# Nanobody designs against PreQ(1) synthase

The target is PreQ(1) synthase from Actinomycetota: MEKANQEPVLGRPDSTPTTQIDTFSTEGPVESVHFRSSELTAVCPVTNQPDFYTIDISYSPESICIETKSLKLFLRTFEGVGIFAEHLAPRIANHLGEAVLVPVKVTLEQQIRGGIITTVTSVSNN

The starting nanobody, numbered sequentially along the chain: QVQLVESGGGLVQVGGSLRLSCVVSGSTSDRSILGWYRQAPGKRREMVADITPEGPALYAGSVKGRFTISRDNAKKTSYLQMNNVKPEDTGVYYCRLDDVGVYWGQGTQVTVSS

Backbone model:
Amino acid sequence: MEKANQEPVLGRPDSTPTTQIDTFSTEGPVESVHFRSSELTAVCPVTNQPDFYTIDISYSPESICIETKSLKLFLRTFEGVGIFAEHLAPRIANHLGEAVLVPVKVTLEQQIRGGIITTVTSVSNN
Amino acid sequence: QVQLVESGGGLVQVGGSLRLSCVVSGSTSDRSILGWYRQAPGKRREMVADITPEGPALYAGSVKGRFTISRDNAKKTSYLQMNNVKPEDTGVYYCRLDDVGVYWGQGTQVTVSS
Repeated sequence: MEKANQEPVLGRPDSTPTTQIDTFSTEGPVESVHFRSSELTAVCPVTNQPDFYTIDISYSPESICIETKSLKLFLRTFEGVGIFAEHLAPRIANHLGEAVLVPVKVTLEQQIRGGIITTVTSVSNN
Repeated sequence: QVQLVESGGGLVQVGGSLRLSCVVSGSTSDRSILGWYRQAPGKRREMVADITPEGPALYAGSVKGRFTISRDNAKKTSYLQMNNVKPEDTGVYYCRLDDVGVYWGQGTQVTVSS
């Protein structure tokens, strides 16, 4: 049992996956923000093989923006998680939408599997 | 056959606490997301919380800071600790397993009284 939880952040690696999304305020007009990453992975629930995704995330901020490092760490929480693309897309969109309080659009493109390229698009519920 | 059985629902006073449990049987996947959803009368079923196998959890904004989801992979059980409950938390709470299909429990009623 450790007091380590009390603020062991000193020396703690920044690579630990987390669902925390950090935000920062806009300082001028930003019409849209778009992120693209090919570093999203999960696991196919049927085959237990890795699924690799390219993810596109877009939103039109009103007052706050997503901080990119926290986004990267959030996406890493899906490593090893068995989930279909059709469930993954809305889960990501809704979490980000809660963080920035505007609709967030997520598009996942799954690496080709069995001759099929699957693309799923979801917009967060407000 | 995959089955989800919720328990722990009931009457709770505003500001009180309640703990829900969901036991999953018939599933062999320990990689699946376990979740809790709720449905108030006349409303659509909404996500409350879910948790990945490794522990990271997501919460609806309306419950963040008050509810805590957890899981015991060995017992194939998820828990929803509901603290500081509000009248808006009244509804039927459903366990969800996101596996090779989406599976739901039958639901457990939570009623918050003043």

Every structure here is computed, and every verdict on binding comes from a predicted score for the interface, not a measurement.

1. The first design swaps Asp98Val in CDR3, and predicted binding is sharply reduced. Asp98 hydrogen-bonds to the target's His87 and rests against it, whereas the valine variant cannot be placed on the target with confidence. Valine has no polar group to offer a histidine, which may be part of the cost. The starting sequence remains the running best.

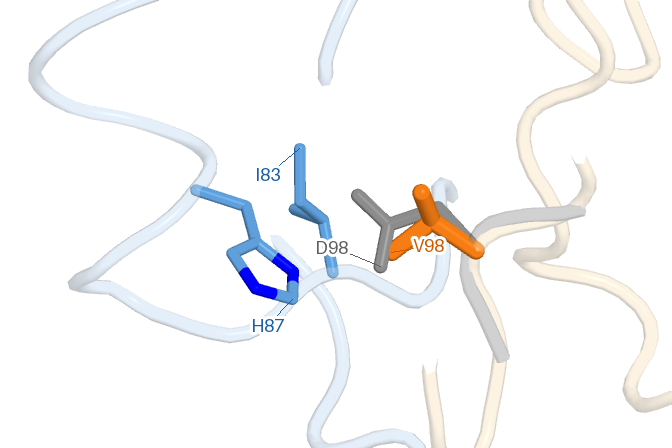
Asp98Val overlaid on the earlier pose near target Ile83 and His87, with the old side chain gray, the new one orange and target residues blue. In every panel, a dashed line is a polar contact in that particular model; the text goes by what most predictions agree on, which may be fewer bonds.

2. Arg96Gly, also in CDR3, is predicted to be very harmful. The arginine only grazes the target's His87, yet without it the model finds no reliable pose. So slight a contact does not explain the loss; a glycine might loosen the base of the loop.

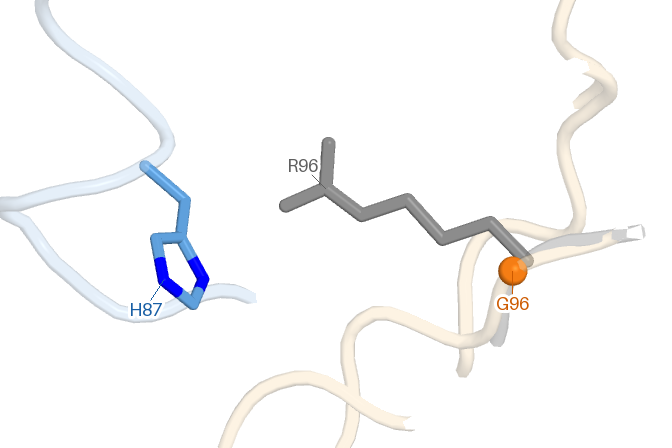
Arg96Gly, with target His87.

3. Val100Trp is predicted to impair binding severely. This CDR3 valine lies against Pro45 in a target loop, and with tryptophan the arrangement of the complex becomes uncertain. The indole may simply be too large for the space.

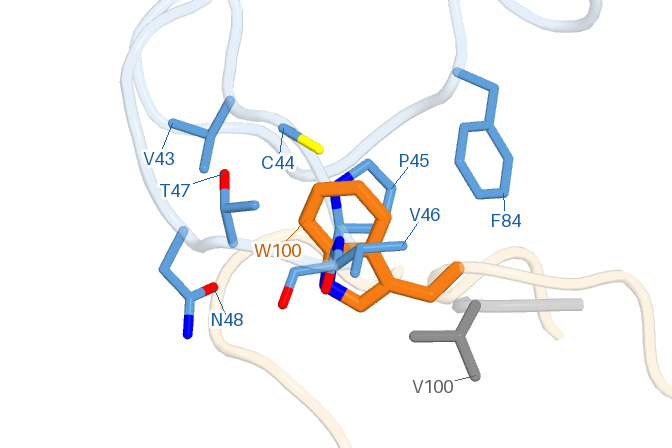
Val100Trp overlaid on the earlier pose, with target residues Val43 through Asn48 and Phe84.

4. In CDR2, Leu58Gln gives a design far inferior by the score. Leucine nestles among the target's Thr19, Arg91 and His95, while glutamine yields no convincing complex. Although those neighbors are polar, their carbon atoms and ring face probably suit a hydrocarbon better than an amide.

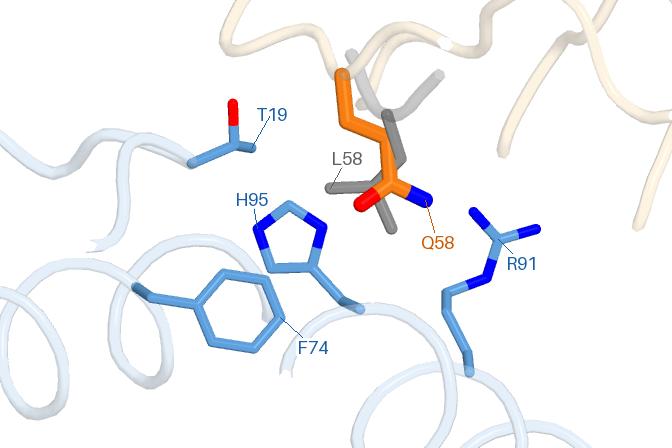
Leu58Gln, with target Thr19, Phe74, Arg91 and His95.

5. With Asp98Pro, predicted binding is reduced, though less steeply than with valine. Again there is no dependable pose. Proline cannot reproduce the aspartate's hydrogen bond to target His87, and it also constrains the CDR3 backbone, so either could contribute.

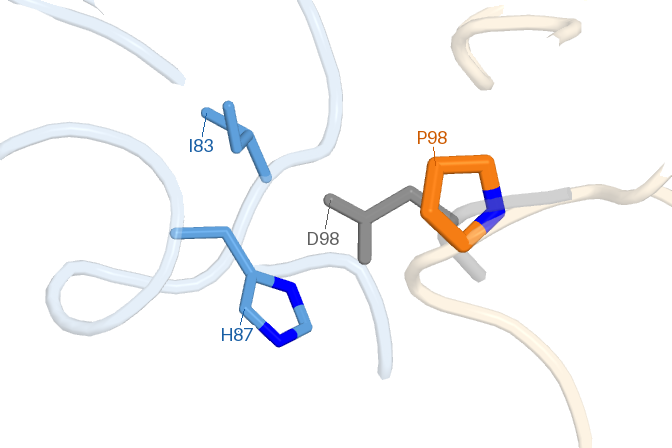
Asp98Pro, with target Ile83 and His87.

6. The conservative swap Asp98Glu is predicted to be very harmful. Glutamate keeps the carboxylate that aspartate presents to target His87, but carries it one methylene farther out, and the model no longer settles on a complex. Charge alone is evidently not enough, and the three replacements together suggest that both length and chemistry matter. The running best is still the starting sequence.

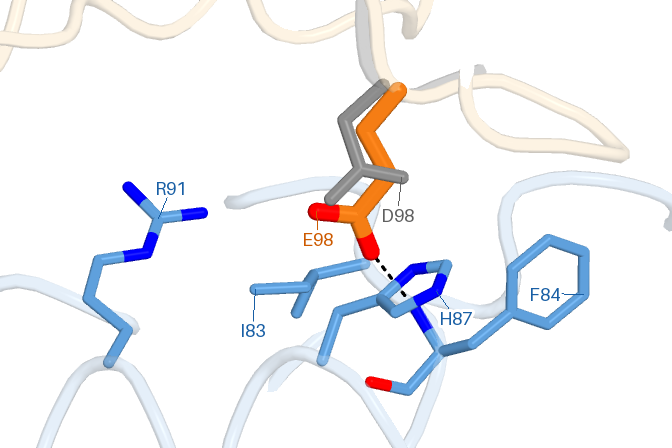
Asp98Glu, with target Ile83, Phe84, His87 and Arg91.

7. Ile33Arg, in CDR1, is predicted to impair binding greatly. Isoleucine sits against the target's Val81 and Arg91; the arginine variant has no trustworthy placement. A likely reason is that it brings a positive charge up to both a hydrophobic side chain and another arginine.

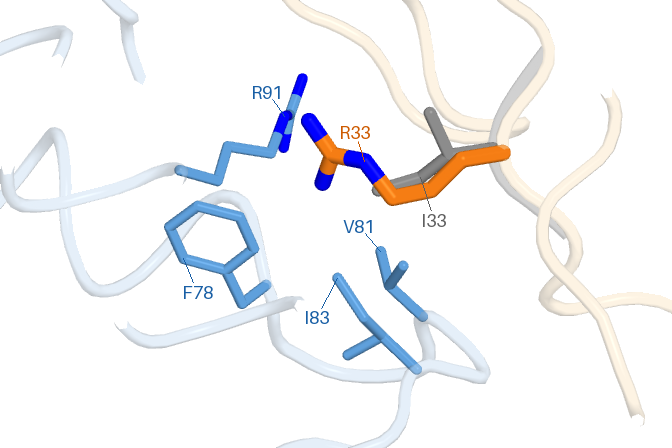
Ile33Arg overlaid on the earlier pose, with target Phe78, Val81, Ile83 and Arg91.

8. After Pro53Leu in CDR2, predicted binding is much reduced. Proline leans on target Val81, and leucine, though also nonpolar, leaves the pose unresolved. The compact ring may matter for the fit, or for holding the turn of the loop.

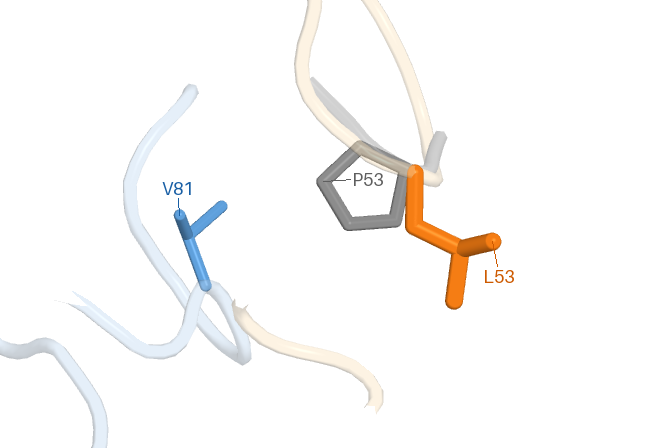
Pro53Leu overlaid on the earlier pose, with target Val81.

9. Farther along CDR2, Pro56Phe is predicted to improve binding greatly. Proline touches only Thr77 on a target helix. Phenylalanine keeps that contact and reaches Pro17, Thr18 and Thr19 in a loop near the target's N terminus. The broad ring probably buries surface that proline leaves open, and the gain comes even though the binder's Asp98 loses its hold on target His87. This design becomes the running best.

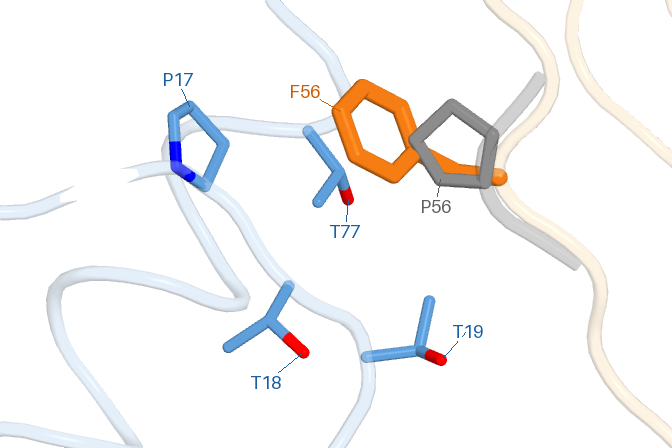
Pro56Phe, with target Pro17, Thr18, Thr19 and Thr77.

10. Ile33Asp makes a design far inferior to the new running best by the score. An acid might seem a good partner for target Arg91, but isoleucine's packing against that residue and Val81 gives way to an uncertain pose. With both charges faring badly, the position appears to need a nonpolar side chain.

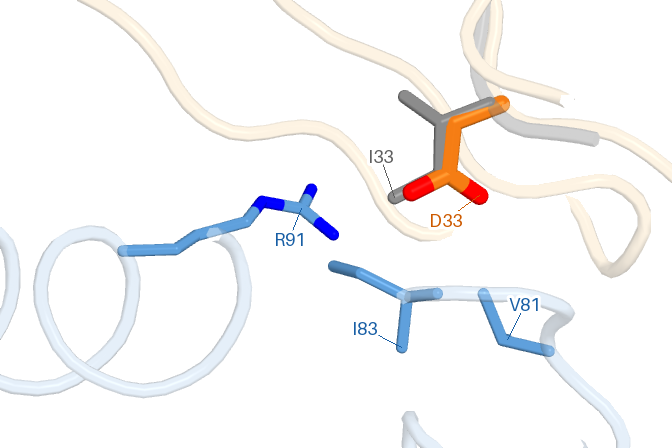
Ile33Asp overlaid on the earlier pose, with target Val81, Ile83 and Arg91.

11. Leu58Lys is predicted to be very harmful. In the running best, leucine touches the target's Phe74 as well as Thr19, Arg91 and His95, and with lysine no credible complex emerges. As with glutamine, a polar tip is probably costly in this pocket, and lysine could also be repelled by Arg91.

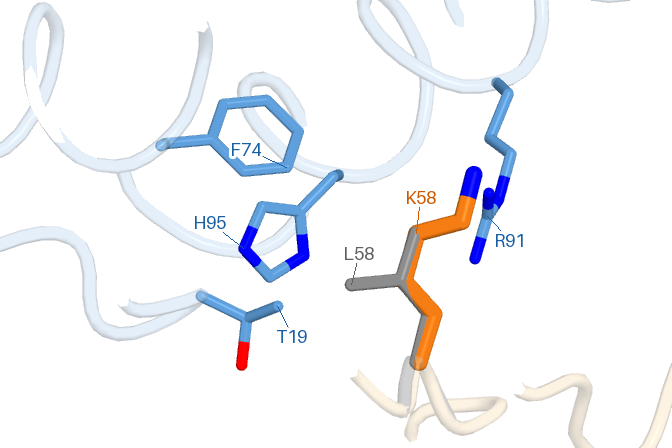
Leu58Lys, with target Thr19, Phe74, Arg91 and His95.

12. For Asp99Val in CDR3, predicted binding is reduced. Both side chains merely brush the target's Pro45 and Phe84. Elsewhere, the binder's Asp98 regains its hydrogen bond to target His87, and its Val100 picks up target Val46. These added contacts do not account for a poorer result, and the swap is dropped.

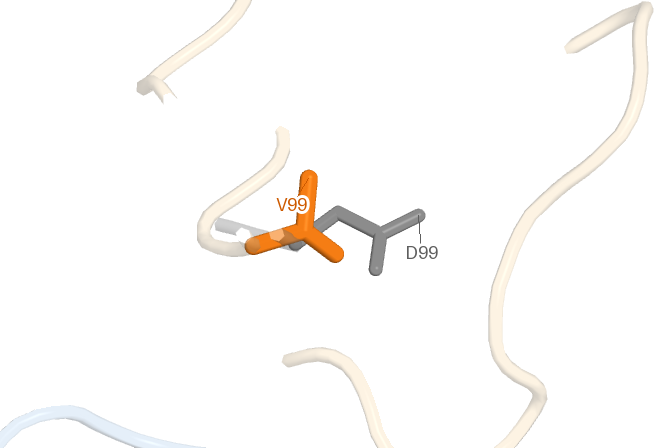
Asp99Val, with no target residue close enough to draw.

13. Gly101Arg is predicted to be helpful. Neither glycine nor arginine makes a lasting contact with the target from this CDR3 position, but the binder's Asp98 once more hydrogen-bonds to target His87 and lies against it. The benefit may be indirect, through the shape of the loop, although the same hydrogen bond returned in the previous design without a gain. Arg101 joins Phe56 in the running best.

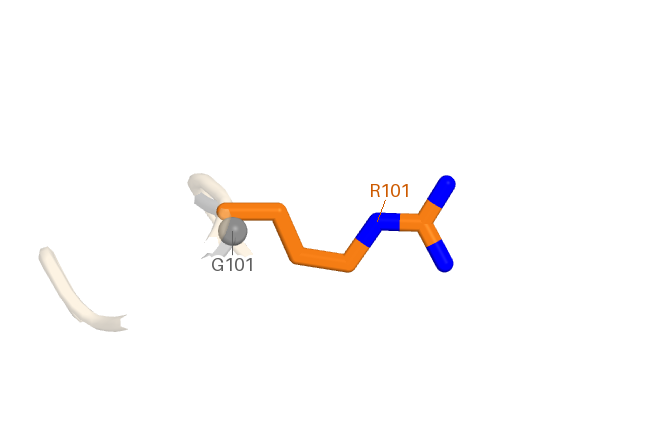
Gly101Arg, with no target residue within drawing range.

14. Thr52Val, in CDR2, is predicted to impair binding. Valine rests on target Val81 just as threonine does. The binder's Ile33 adds a contact with target Ile83, while its Asp98 stops packing against target His87. The swap essentially trades a hydroxyl for a methyl, so the hydroxyl may help organize the loop, though the contacts do not settle this. Threonine stays.

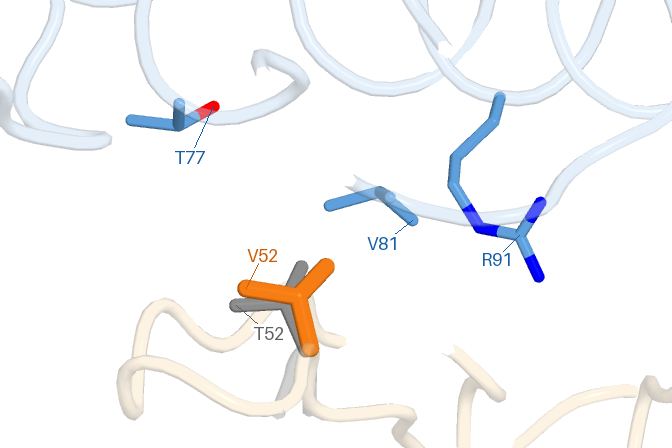
Thr52Val, with target Thr77, Val81 and Arg91.

15. With Ile33Met, predicted binding is improved. Methionine covers the same target residues, Val81 and Arg91, and is still nonpolar, but its flexible, unbranched chain may let the neighbors settle better. The binder's Pro53 now packs on Val81, and its Asp98 trades packing on His87 for a salt bridge to Arg91. These gains seem to outweigh the closer approach of the binder's Arg96 to the similarly charged Arg91. Met33 is carried into the running best.

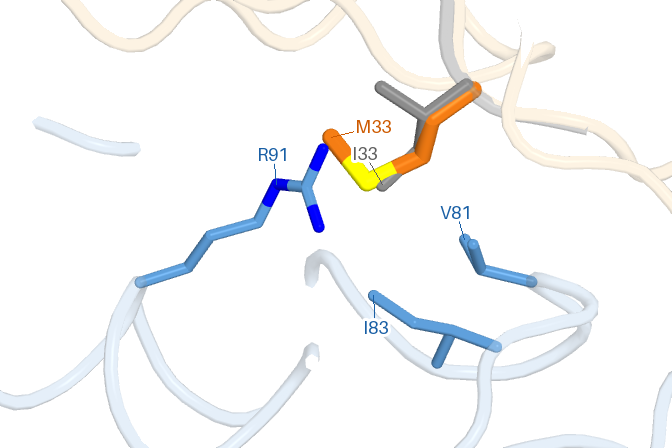
Ile33Met, with target Val81, Ile83 and Arg91.

16. Asp50Tyr, at the start of CDR2, is far inferior by the score. Aspartate forms a salt bridge with target Arg91, and the tyrosine variant cannot be positioned reliably. The swap removes a charge and adds a ring at once, so it may be that this particular ring fits too poorly to repay the lost pairing.

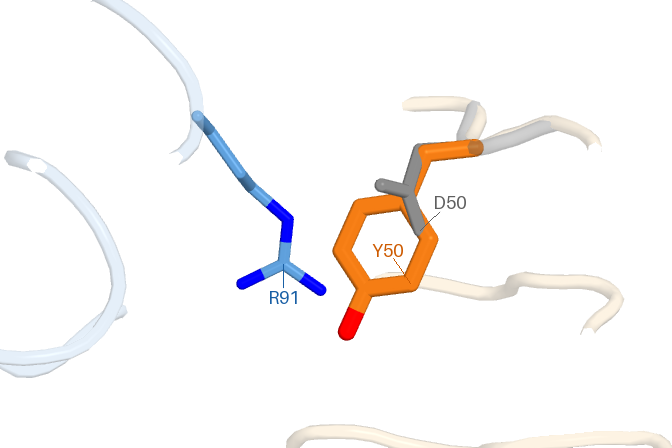
Asp50Tyr overlaid on the earlier pose, with target Arg91.

17. Arg31Asn in CDR1 leaves predicted binding essentially unchanged. Arginine lies against target Val43 and hydrogen-bonds to the backbone of Gly80. Asparagine gives those up for a hydrogen bond to target Asn48, and both keep the main-chain hydrogen bond with target Gly82. That shared bond may be why the exchange is tolerated. The running best keeps arginine.

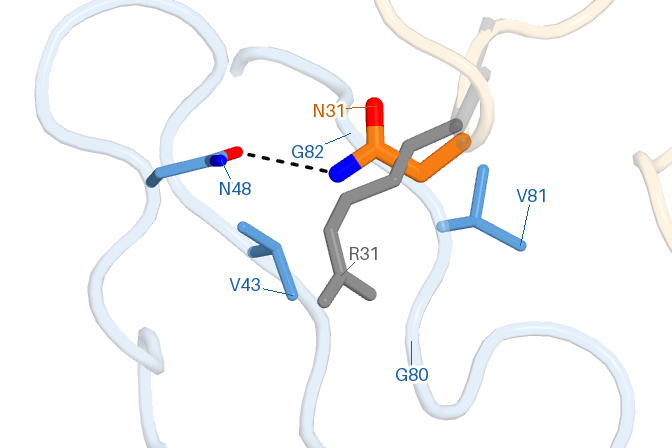
Arg31Asn, with target Val43, Asn48, Gly80, Val81 and Gly82.

18. Asp50Trp is predicted to be harmless, with no clear gain. The salt bridge to target Arg91 is replaced by packing against the same residue, plausibly a cation–π interaction with the indole. The acid is therefore dispensable in the model, though the contacts do not show why tryptophan is accepted and tyrosine is not. Asp50 is retained.

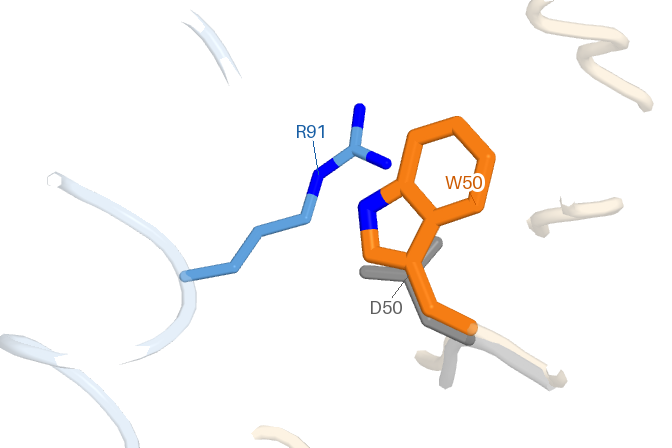
Asp50Trp, with target Arg91.

The best design overall carries Pro56Phe, Gly101Arg and Ile33Met. It is far superior to the start by the score, and its interface is predicted with confidence.

Its sequence is: QVQLVESGGGLVQVGGSLRLSCVVSGSTSDRSMLGWYRQAPGKRREMVADITPEGFALYAGSVKGRFTISRDNAKKTSYLQMNNVKPEDTGVYYCRLDDVRVYWGQGTQVTVSS

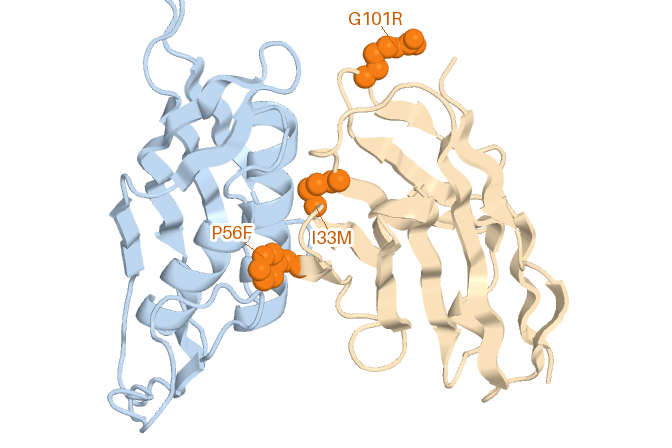
The final complex, with the target pale blue, the binder pale orange and the side chains that differ from the start as orange spheres.

The predictions favor a binder that covers the target's Val81 and nearby helical surface with well-fitted, mostly nonpolar side chains. The largest gain comes from phenylalanine at binder position 56, which spans target Pro17 and Thr77 in the final model. Leu58 lies among target Thr19, Phe74, Phe78 and His95, while Met33, Thr52 and Pro53 gather around Val81. Main-chain hydrogen bonds from binder residues 31 and 57 to target Gly82 and Thr19 complete this framework, and position 31 accepts arginine or asparagine.

The target's Arg91 is the polar focus, paired with the binder's Asp50 and Asp98. Position 98 favors aspartate even over glutamate, whereas position 50 also accepts tryptophan. In CDR3, the predictions favor keeping Arg96 and Asp99 and placing arginine at 101, although none makes a substantial attractive contact with the target. They argue against charge at 33, polar or charged tips at 58, tyrosine at 50, valine at 52, and added bulk such as leucine at 53 or tryptophan at 100.